The binder covers a surface of an FAD-binding FR-type domain-containing protein that runs from a leucine-rich N-terminal helix, across an exposed hydrophobic patch, to a polar area of strands and loops.

Target sequence: MPALLSPVLDLLTLQGTITETEAVAARIRRLRIEGEALSGLSVLPGQQVRVMVGGGLTLRTYSIWRYDPAGAVELCVLDHSAGGPGARWGHGAAVGDRVRLRKPEGTFVLRPDAAHHVFVGDETASVAFGAMLAALPEDARISGCVQTDTEADRLRLPHGDRLDWSLRADGSLADAVRDLAPAPDGIAYVAGEARTVQQVRQVLVREAGWDRRSVLTKPFWAPGKRGME

Starting binder, a 76-residue minibinder: GAEEEMREFERLLMKIYRFFKGNLRDRQRERREEYGSTEASEERDRREDRAFDARMARIIANAMRAFRPVIEARNQ

Backbone model:
């Protein structure tokens, strides 16, 4: 009976095959997924796909690292200690594996016309930031604060030398943003742990004079809460 | 028999429907939480629901029609 469901699932998803895997940080694996169904999609930097994981009817959300309009989507999957079908899939995914995913979506996306781009987040947000940063020209005004548990968790990002990198043990991300004191003349992209995202938003809007509409926020996770990713 | 397997197949198709409908509703909820709810956004959500339901009704009907002979043949 399950074999009869594949044609129906094929109508509701895009299919590809994993063609590359690579460790890109201690807890992060890059996966390249290729398929004819993935060609010609509309993709904006910062968007995500939902992937069927675990062999059942389960979806998990991943930021798009790179998109090739000839038919390839690259993801960077974080190995977090909570476990679950997404973590098991990301850990065990191998070249040759078939993948079903939904079309790119999401509104947490690069605003390319901004005078200044400020990126604030943690390792879970770094994939989306990398996609956004890759789309910015060399002369773009870029600043930000990215915080990780360890240096080995840092994903190498385009224009990453323009960001302030710190460890979570060094202090709060909100304080790092206060020290950065970014001018309120641009767009801020704030993502990661839900409470921290709100604290950073408060710093930018209430303390640093940022227009609320110029601070884009996306909570990716919260301690003890499932399904925010 | 064949009728029992057809009912089981239909139940699995309905499970797929509920799964993807749930994901549509999750996206609608996320948009409301990020951007609020307006008359226009509520109408978009209703249009999305109707379009999804119509598409799923066609997919399920076609699957039942296509696989009935296969299921009947397996029960001879």

Helix 1 of the binder spans this surface, from target M1 and L5 past L57 and L59 to R50, E105 and T107. Helix 2 lies against target L4, L11 and L12. Nothing here is measured in the laboratory: all structures and outcomes are computed. Each candidate is made from, and compared with, the working design, meaning the best binder so far.

## Candidate 1: R55L and M56V

Together, R55L and M56V are predicted to make binding much worse. In the working design, these helix 2 residues meet the target's N-terminal helix: R55 hydrogen-bonds to the backbone of target L11, and M56 rests against target L12. Leucine cannot form that bond and valine has less reach, but the candidate cannot be placed reliably on the target, so the cause is unresolved.

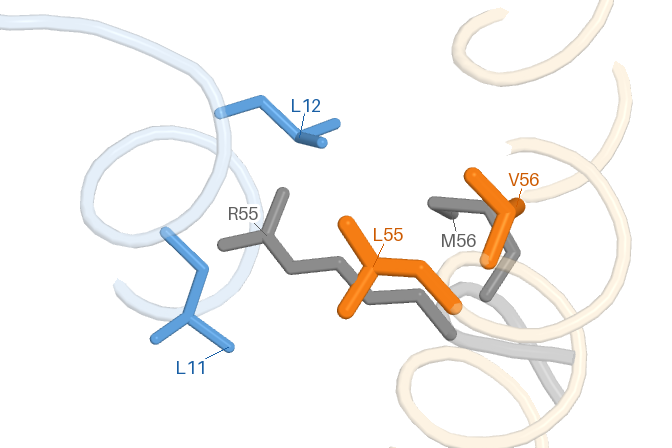
R55L and M56V beside target L11 and L12, with old side chains in gray, new ones in orange and target residues in blue. Each close-up shows one of several predicted models, with close polar atoms joined by dashes; only those that persist from model to model count as bonds in the text.

## Candidate 2: F9Y and F20L

With F9Y and F20L, predicted affinity falls sharply. On binder helix 1, F9 sits among target M1, L4 and L5, while F20 contacts target L9, L12, T13 and R102. No dependable complex emerges for the candidate. A hydroxyl in the first hydrophobic site or a smaller side chain in the second could be responsible.

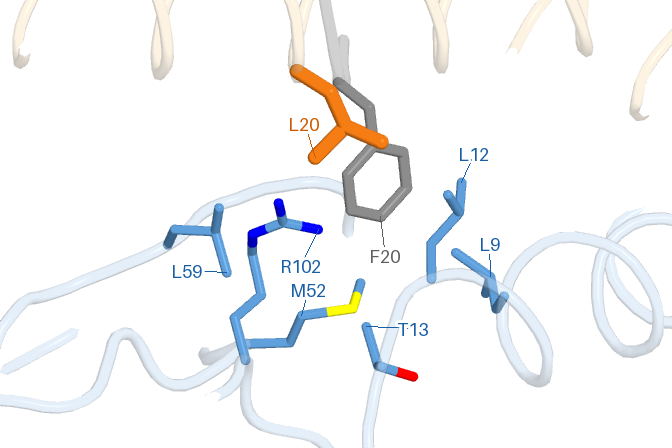
F20L among target L9, L12, T13, M52, L59 and R102.

## Candidate 3: F19M and A63L

F19M with A63L is computed to be strongly unfavorable. Binder F19 covers target L57, T58 and L59, whereas A63 on helix 2 only grazes target V8. The pair trades a rigid ring for a flexible chain and adds bulk near the target helix. Crowding at position 63 is possible, but the candidate's placement is too uncertain to tell.

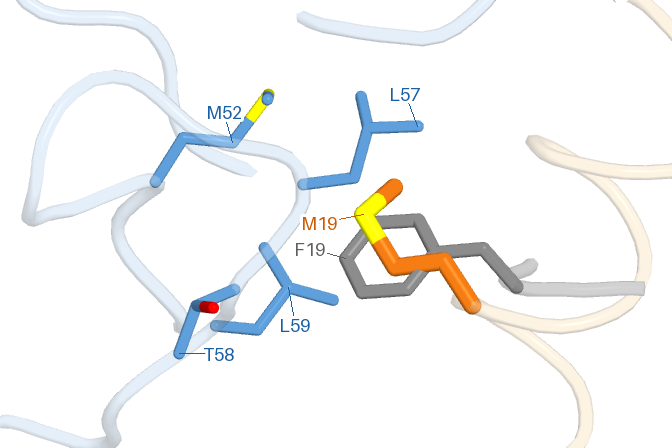
F19M next to target M52, L57, T58 and L59.

## Candidate 4: F9L and E30A

Combining F9L and E30A is expected to hurt considerably. Leucine offers less surface than the binder's F9 ring to target M1, L4 and L5, and alanine cannot keep the salt bridge from binder E30 to target R50. Either loss might matter, and there is no trustworthy bound structure to distinguish them.

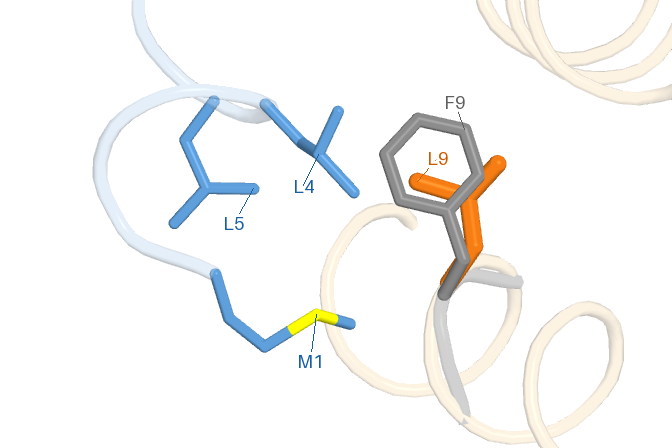
F9L with target M1, L4 and L5.

## Candidate 5: E5K and R74E

The charge reversals E5K and R74E leave predicted binding about the same. Binder E5 and R74 only brush target M1 and L4, respectively, and neither replacement holds a steady contact. Their peripheral location may explain the tolerance, although binder F9 also loses target M1 and binder K15 loses target L57. Neither mutation is kept.

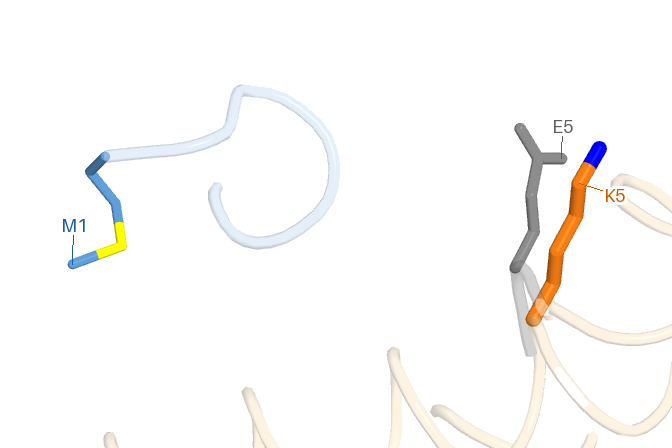
E5K near target M1.

## Candidate 6: L12F and R55I

The candidate carrying L12F and R55I is predicted to bind far worse. Binder L12 fits against target M1 and L5, where a ring may be awkward to accommodate, and isoleucine cannot reproduce the hydrogen bond from binder R55 to the target L11 backbone. The modelled complex is unreliable, and neither mutation can be singled out.

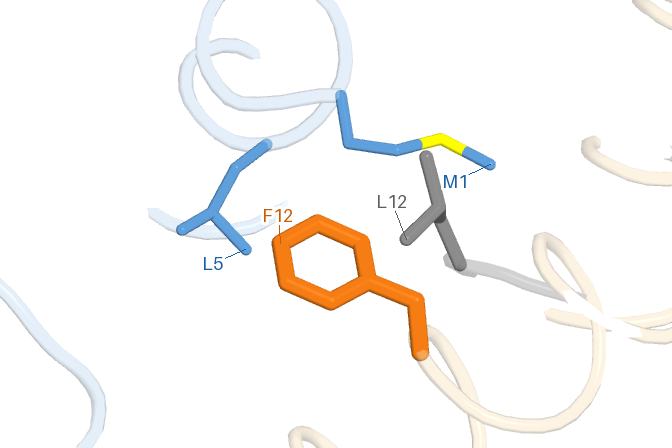
L12F alongside target M1 and L5.

## Candidate 7: I59L

On its own, I59L causes a large fall in predicted affinity. Binder I59, on helix 2, leans on target L11, and with leucine there the binder has no well-defined placement. The two side chains match in size and are similarly hydrophobic, which suggests that the branching of isoleucine matters, either against the target or within the binder.

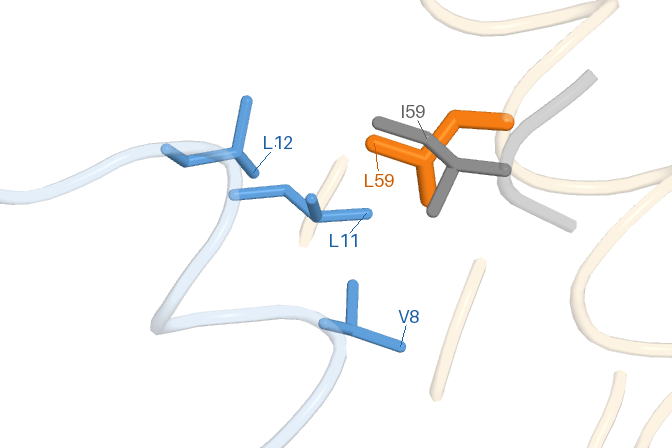
I59L facing target V8, L11 and L12.

## Candidate 8: L12V and K15E

L12V and K15E together are expected to hurt. The shorter valine keeps target L5 but no longer reaches M1, and glutamate hardly meets target L57, against which the lysine lay. Elsewhere, binder F9 loses target L5, binder I16 loses target L9, and binder N23 loses its hydrogen bond to target R50. Helix 1 appears to sit more loosely overall.

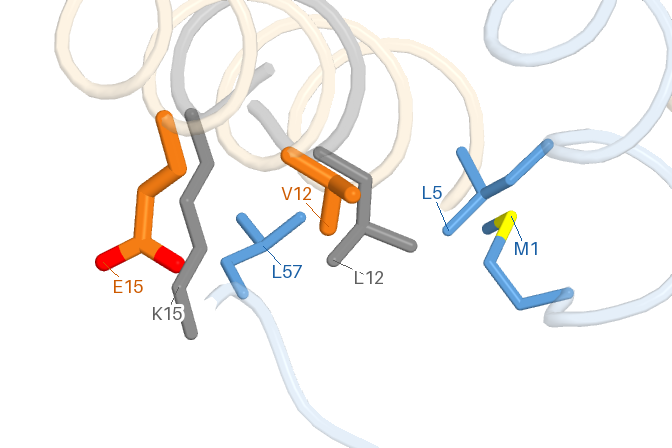
L12V and K15E with target M1, L5 and L57.

## Candidate 9: R27P and E34G

Predicted affinity falls steeply with R27P and E34G. Binder R27 forms a salt bridge with target E105, while binder E34 hydrogen-bonds to target T107 and pairs with target K218. The candidate yields no credible complex. Proline and glycine both tend to destabilize helices, so damage to helix 1 may matter more than the missing side chains.

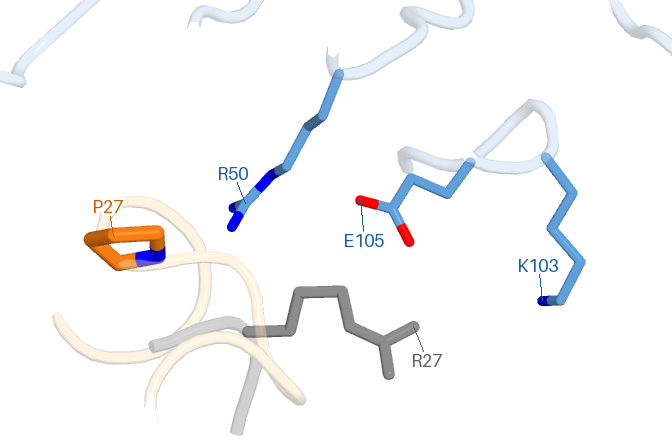
R27P, laid onto the earlier design's pose, near target R50, K103 and E105.

## Candidate 10: F20M and R27K

The pair F20M and R27K is computed to be highly unfavorable. Methionine removes the ring that contacts target L9, L12, T13 and R102, while lysine keeps a positive charge at a position near target R102 and K103. The new contacts cannot be established. As in candidate 2, losing binder F20 is a plausible cause, though it is not isolated.

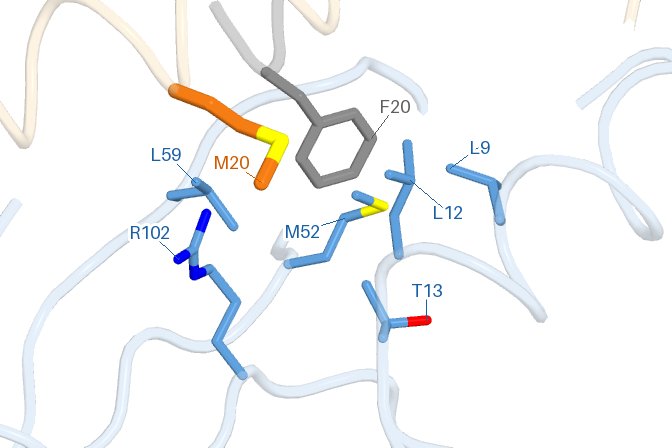
F20M among target L9, L12, T13, M52, L59 and R102.

## Candidate 11: R55D and F67H

With R55D and F67H, the binder is predicted to bind worse. Aspartate gives up the hydrogen bond to the target L11 backbone, and histidine only skims target L4, which the phenylalanine covered. Binder E34 gains packing against target K218, but binder F9 loses target M1 and L5, and binder L12 loses target M1, so the penalty may be partly indirect. The starting binder remains the working design.

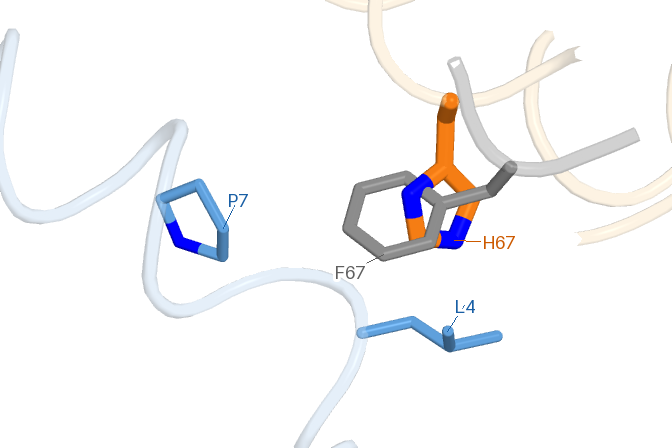
F67H beside target L4 and P7.

## Candidate 12: R27V

R27V alone makes predicted affinity rise sharply. The arginine forms a salt bridge with target E105, but also lies close to the positive target residues R102 and K103. Valine still touches E105 and carries no charge, so relief of repulsion probably outweighs the lost bridge.

Neighboring contacts shift too. Binder N23 moves its hydrogen bond from target R50 to R102, and binder E30 gains hydrogen bonds to the side chain and backbone of target T107. Binder F9 and L12 lose target M1. R27V enters the working design.

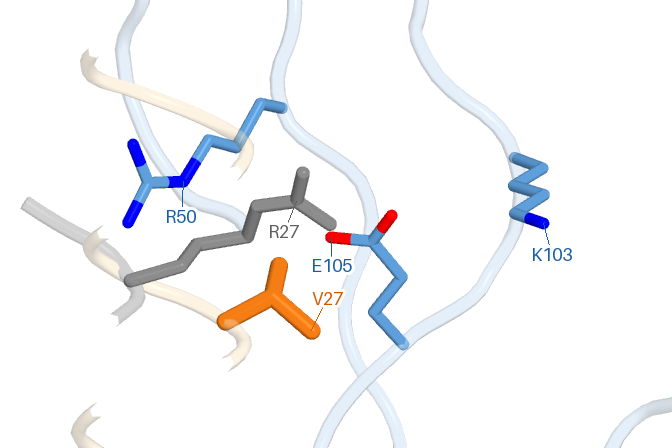
R27V near target R50, K103 and E105.

## Candidate 13: I16V and E34T

Adding I16V and E34T is expected to help. Binder V16 retains target L5, L9 and L57 but gives up V8. Binder E34, which in the working design touches target T107 and pairs with target R111, becomes a threonine that both touches and hydrogen-bonds to T107. A short polar side chain may suit this loop, although the two effects cannot be separated. Binder N23 loses contact with target L59. Both mutations are carried forward.

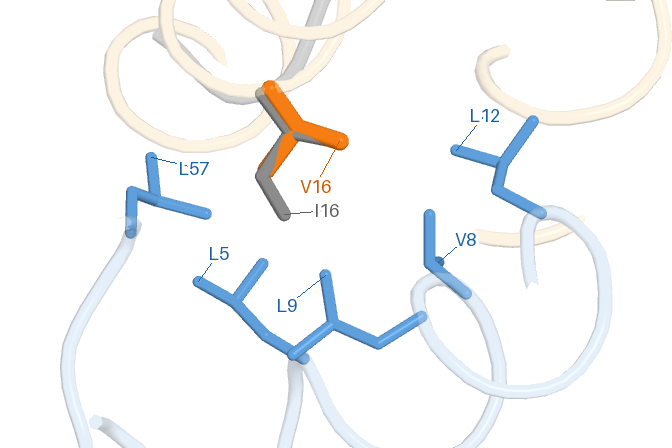
I16V among target L5, V8, L9, L12 and L57.

## Candidate 14: E30S

E30S is computed to be unfavorable. Binder E30 lies against target G106 and T107, hydrogen-bonds to the backbone and side chain of T107, and forms a salt bridge with target K218. Serine keeps only the bond to the T107 side chain, suggesting that a small hydroxyl engages this loop less fully than a carboxylate. The working design retains E30.

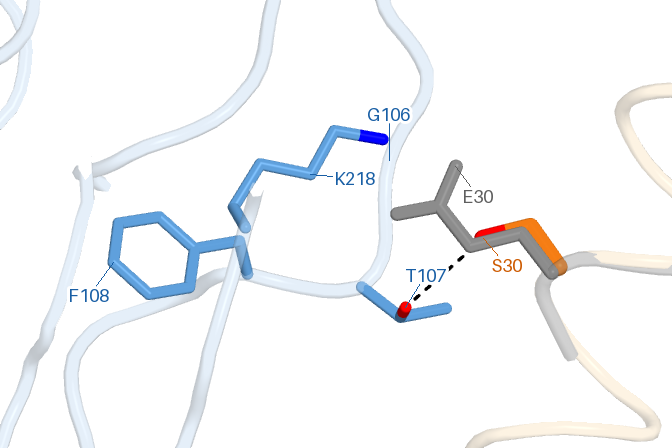
E30S with target G106, T107, F108 and K218.

## Candidate 15: R55E and F67A

Predicted affinity holds roughly level with R55E and F67A. The hydrogen bond to target L11 disappears, and alanine keeps target L4 but not P7. Binder V70 now reaches target L4, perhaps compensating, while binder V16 and F20 lose target L9. Neither R55 nor F67 seems essential in this background, but the mutations are not adopted.

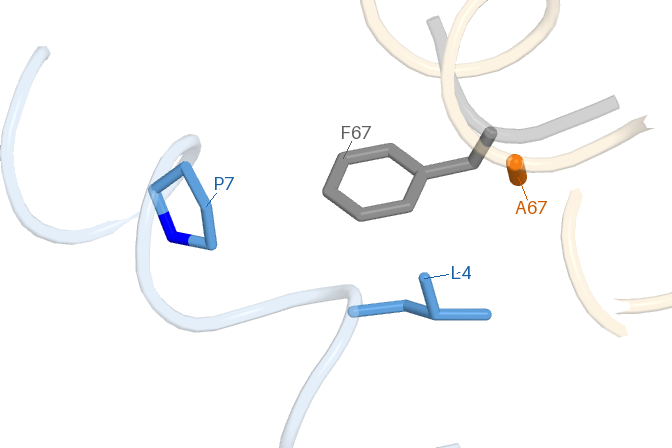
F67A beside target L4 and P7.

## Candidate 16: F19M and M56F

F19M with M56F is computed to be about neutral. Binder M19 covers target L57, T58 and L59 as the ring did, and binder F56 takes over the contact with target L12, although binder F20 loses target L9. Both positions appear to accept another large hydrophobic side chain here. The working design is unchanged.

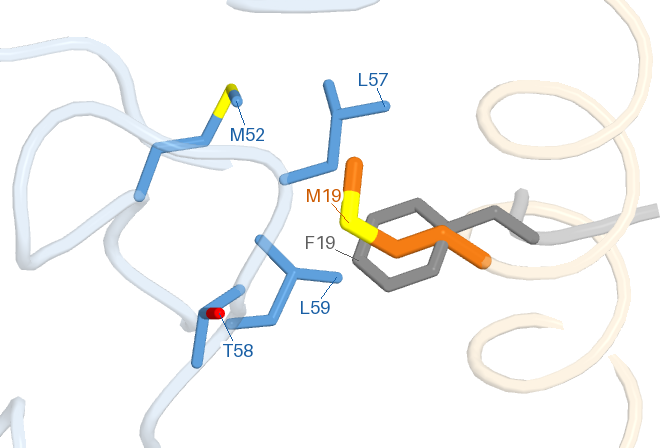
F19M against target M52, L57, T58 and L59.

## Candidate 17: E30D and R31Q

E30D and R31Q make little difference to predicted binding and are not retained. Aspartate preserves the hydrogen bonds to the backbone and side chain of target T107 without the salt bridge to target K218. Binder position 31 stays at the fringe of T107. Set beside E30S, this suggests that holding the loop matters more than the bridge.

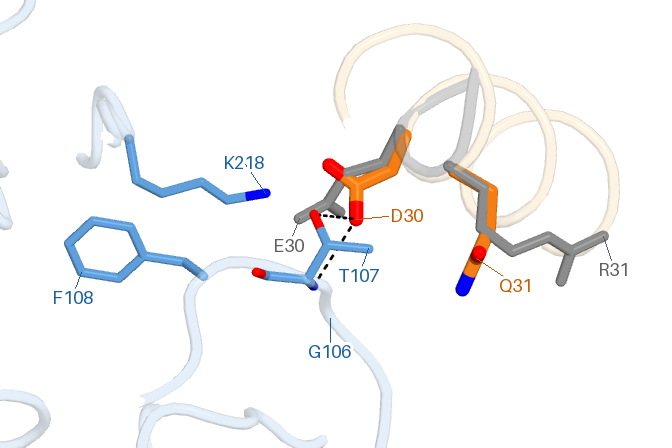
E30D and R31Q near target G106, T107, F108 and K218.

## Candidate 18: F19L and F67G

The candidate with F19L and F67G is predicted to bind better. Leucine keeps target L57 and L59 but not T58, while glycine loses target P7 and nearly all contact with L4. Elsewhere, binder E8 reaches target M1, binder F20 reaches target L59, and binder N23 hydrogen-bonds to target E105. Binder V16 and F20 lose target L5 and L9, respectively. Smaller side chains may let the binder settle differently, but these mixed changes do not clearly explain the gain. Both mutations are kept.

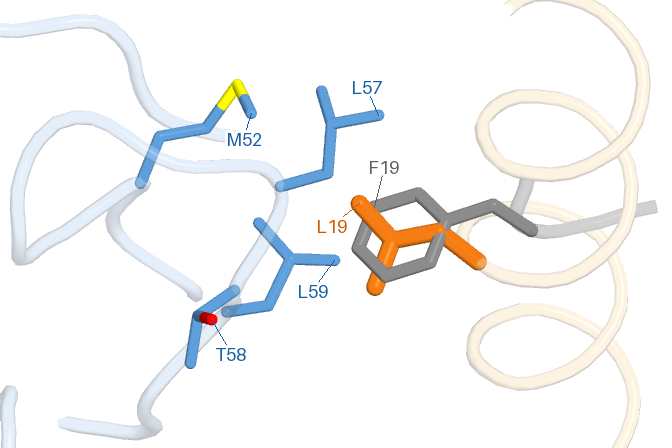
F19L next to target M52, L57, T58 and L59.

## The final design and what the predictions favor

Candidate 18 is the best of the series. It carries I16V, F19L, R27V, E34T and F67G, and is predicted to bind far better than the starting binder, with a confidently modelled interface.

Final sequence: GAEEEMREFERLLMKVYRLFKGNLRDVQRERRETYGSTEASEERDRREDRAFDARMARIIANAMRAGRPVIEARNQ

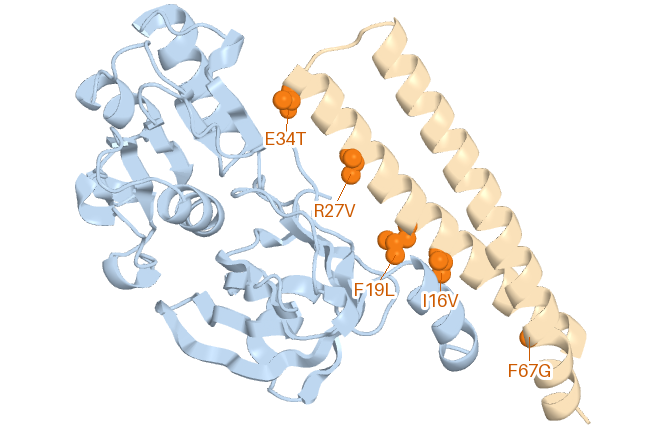
The whole final complex, with the target in pale blue, the binder in pale orange and side chains that differ from the start as orange spheres.

The predictions favor hydrophobic coverage of the target's N-terminal helix by binder F9, L12, L13, V16, F20, M56 and I59. The case for isoleucine at position 59 rests on a single mutation, whereas the rings at 9 and 20 are supported only by paired ones. Over target L57 and L59, binder position 19 accepts leucine or methionine, and position 67 need not be large.

At the polar end, the predictions favor a small nonpolar residue such as valine at binder position 27, with N23 hydrogen-bonding to target R102 and E105. A carboxylate at binder position 30 holds the loop around target T107, and threonine at 34 appears to suit it too. They argue against positive charge near target R102 and K103, serine at binder position 30, leucine at 59 and, less directly, removing the rings at 9 and 20 or placing helix-breaking residues in helix 1.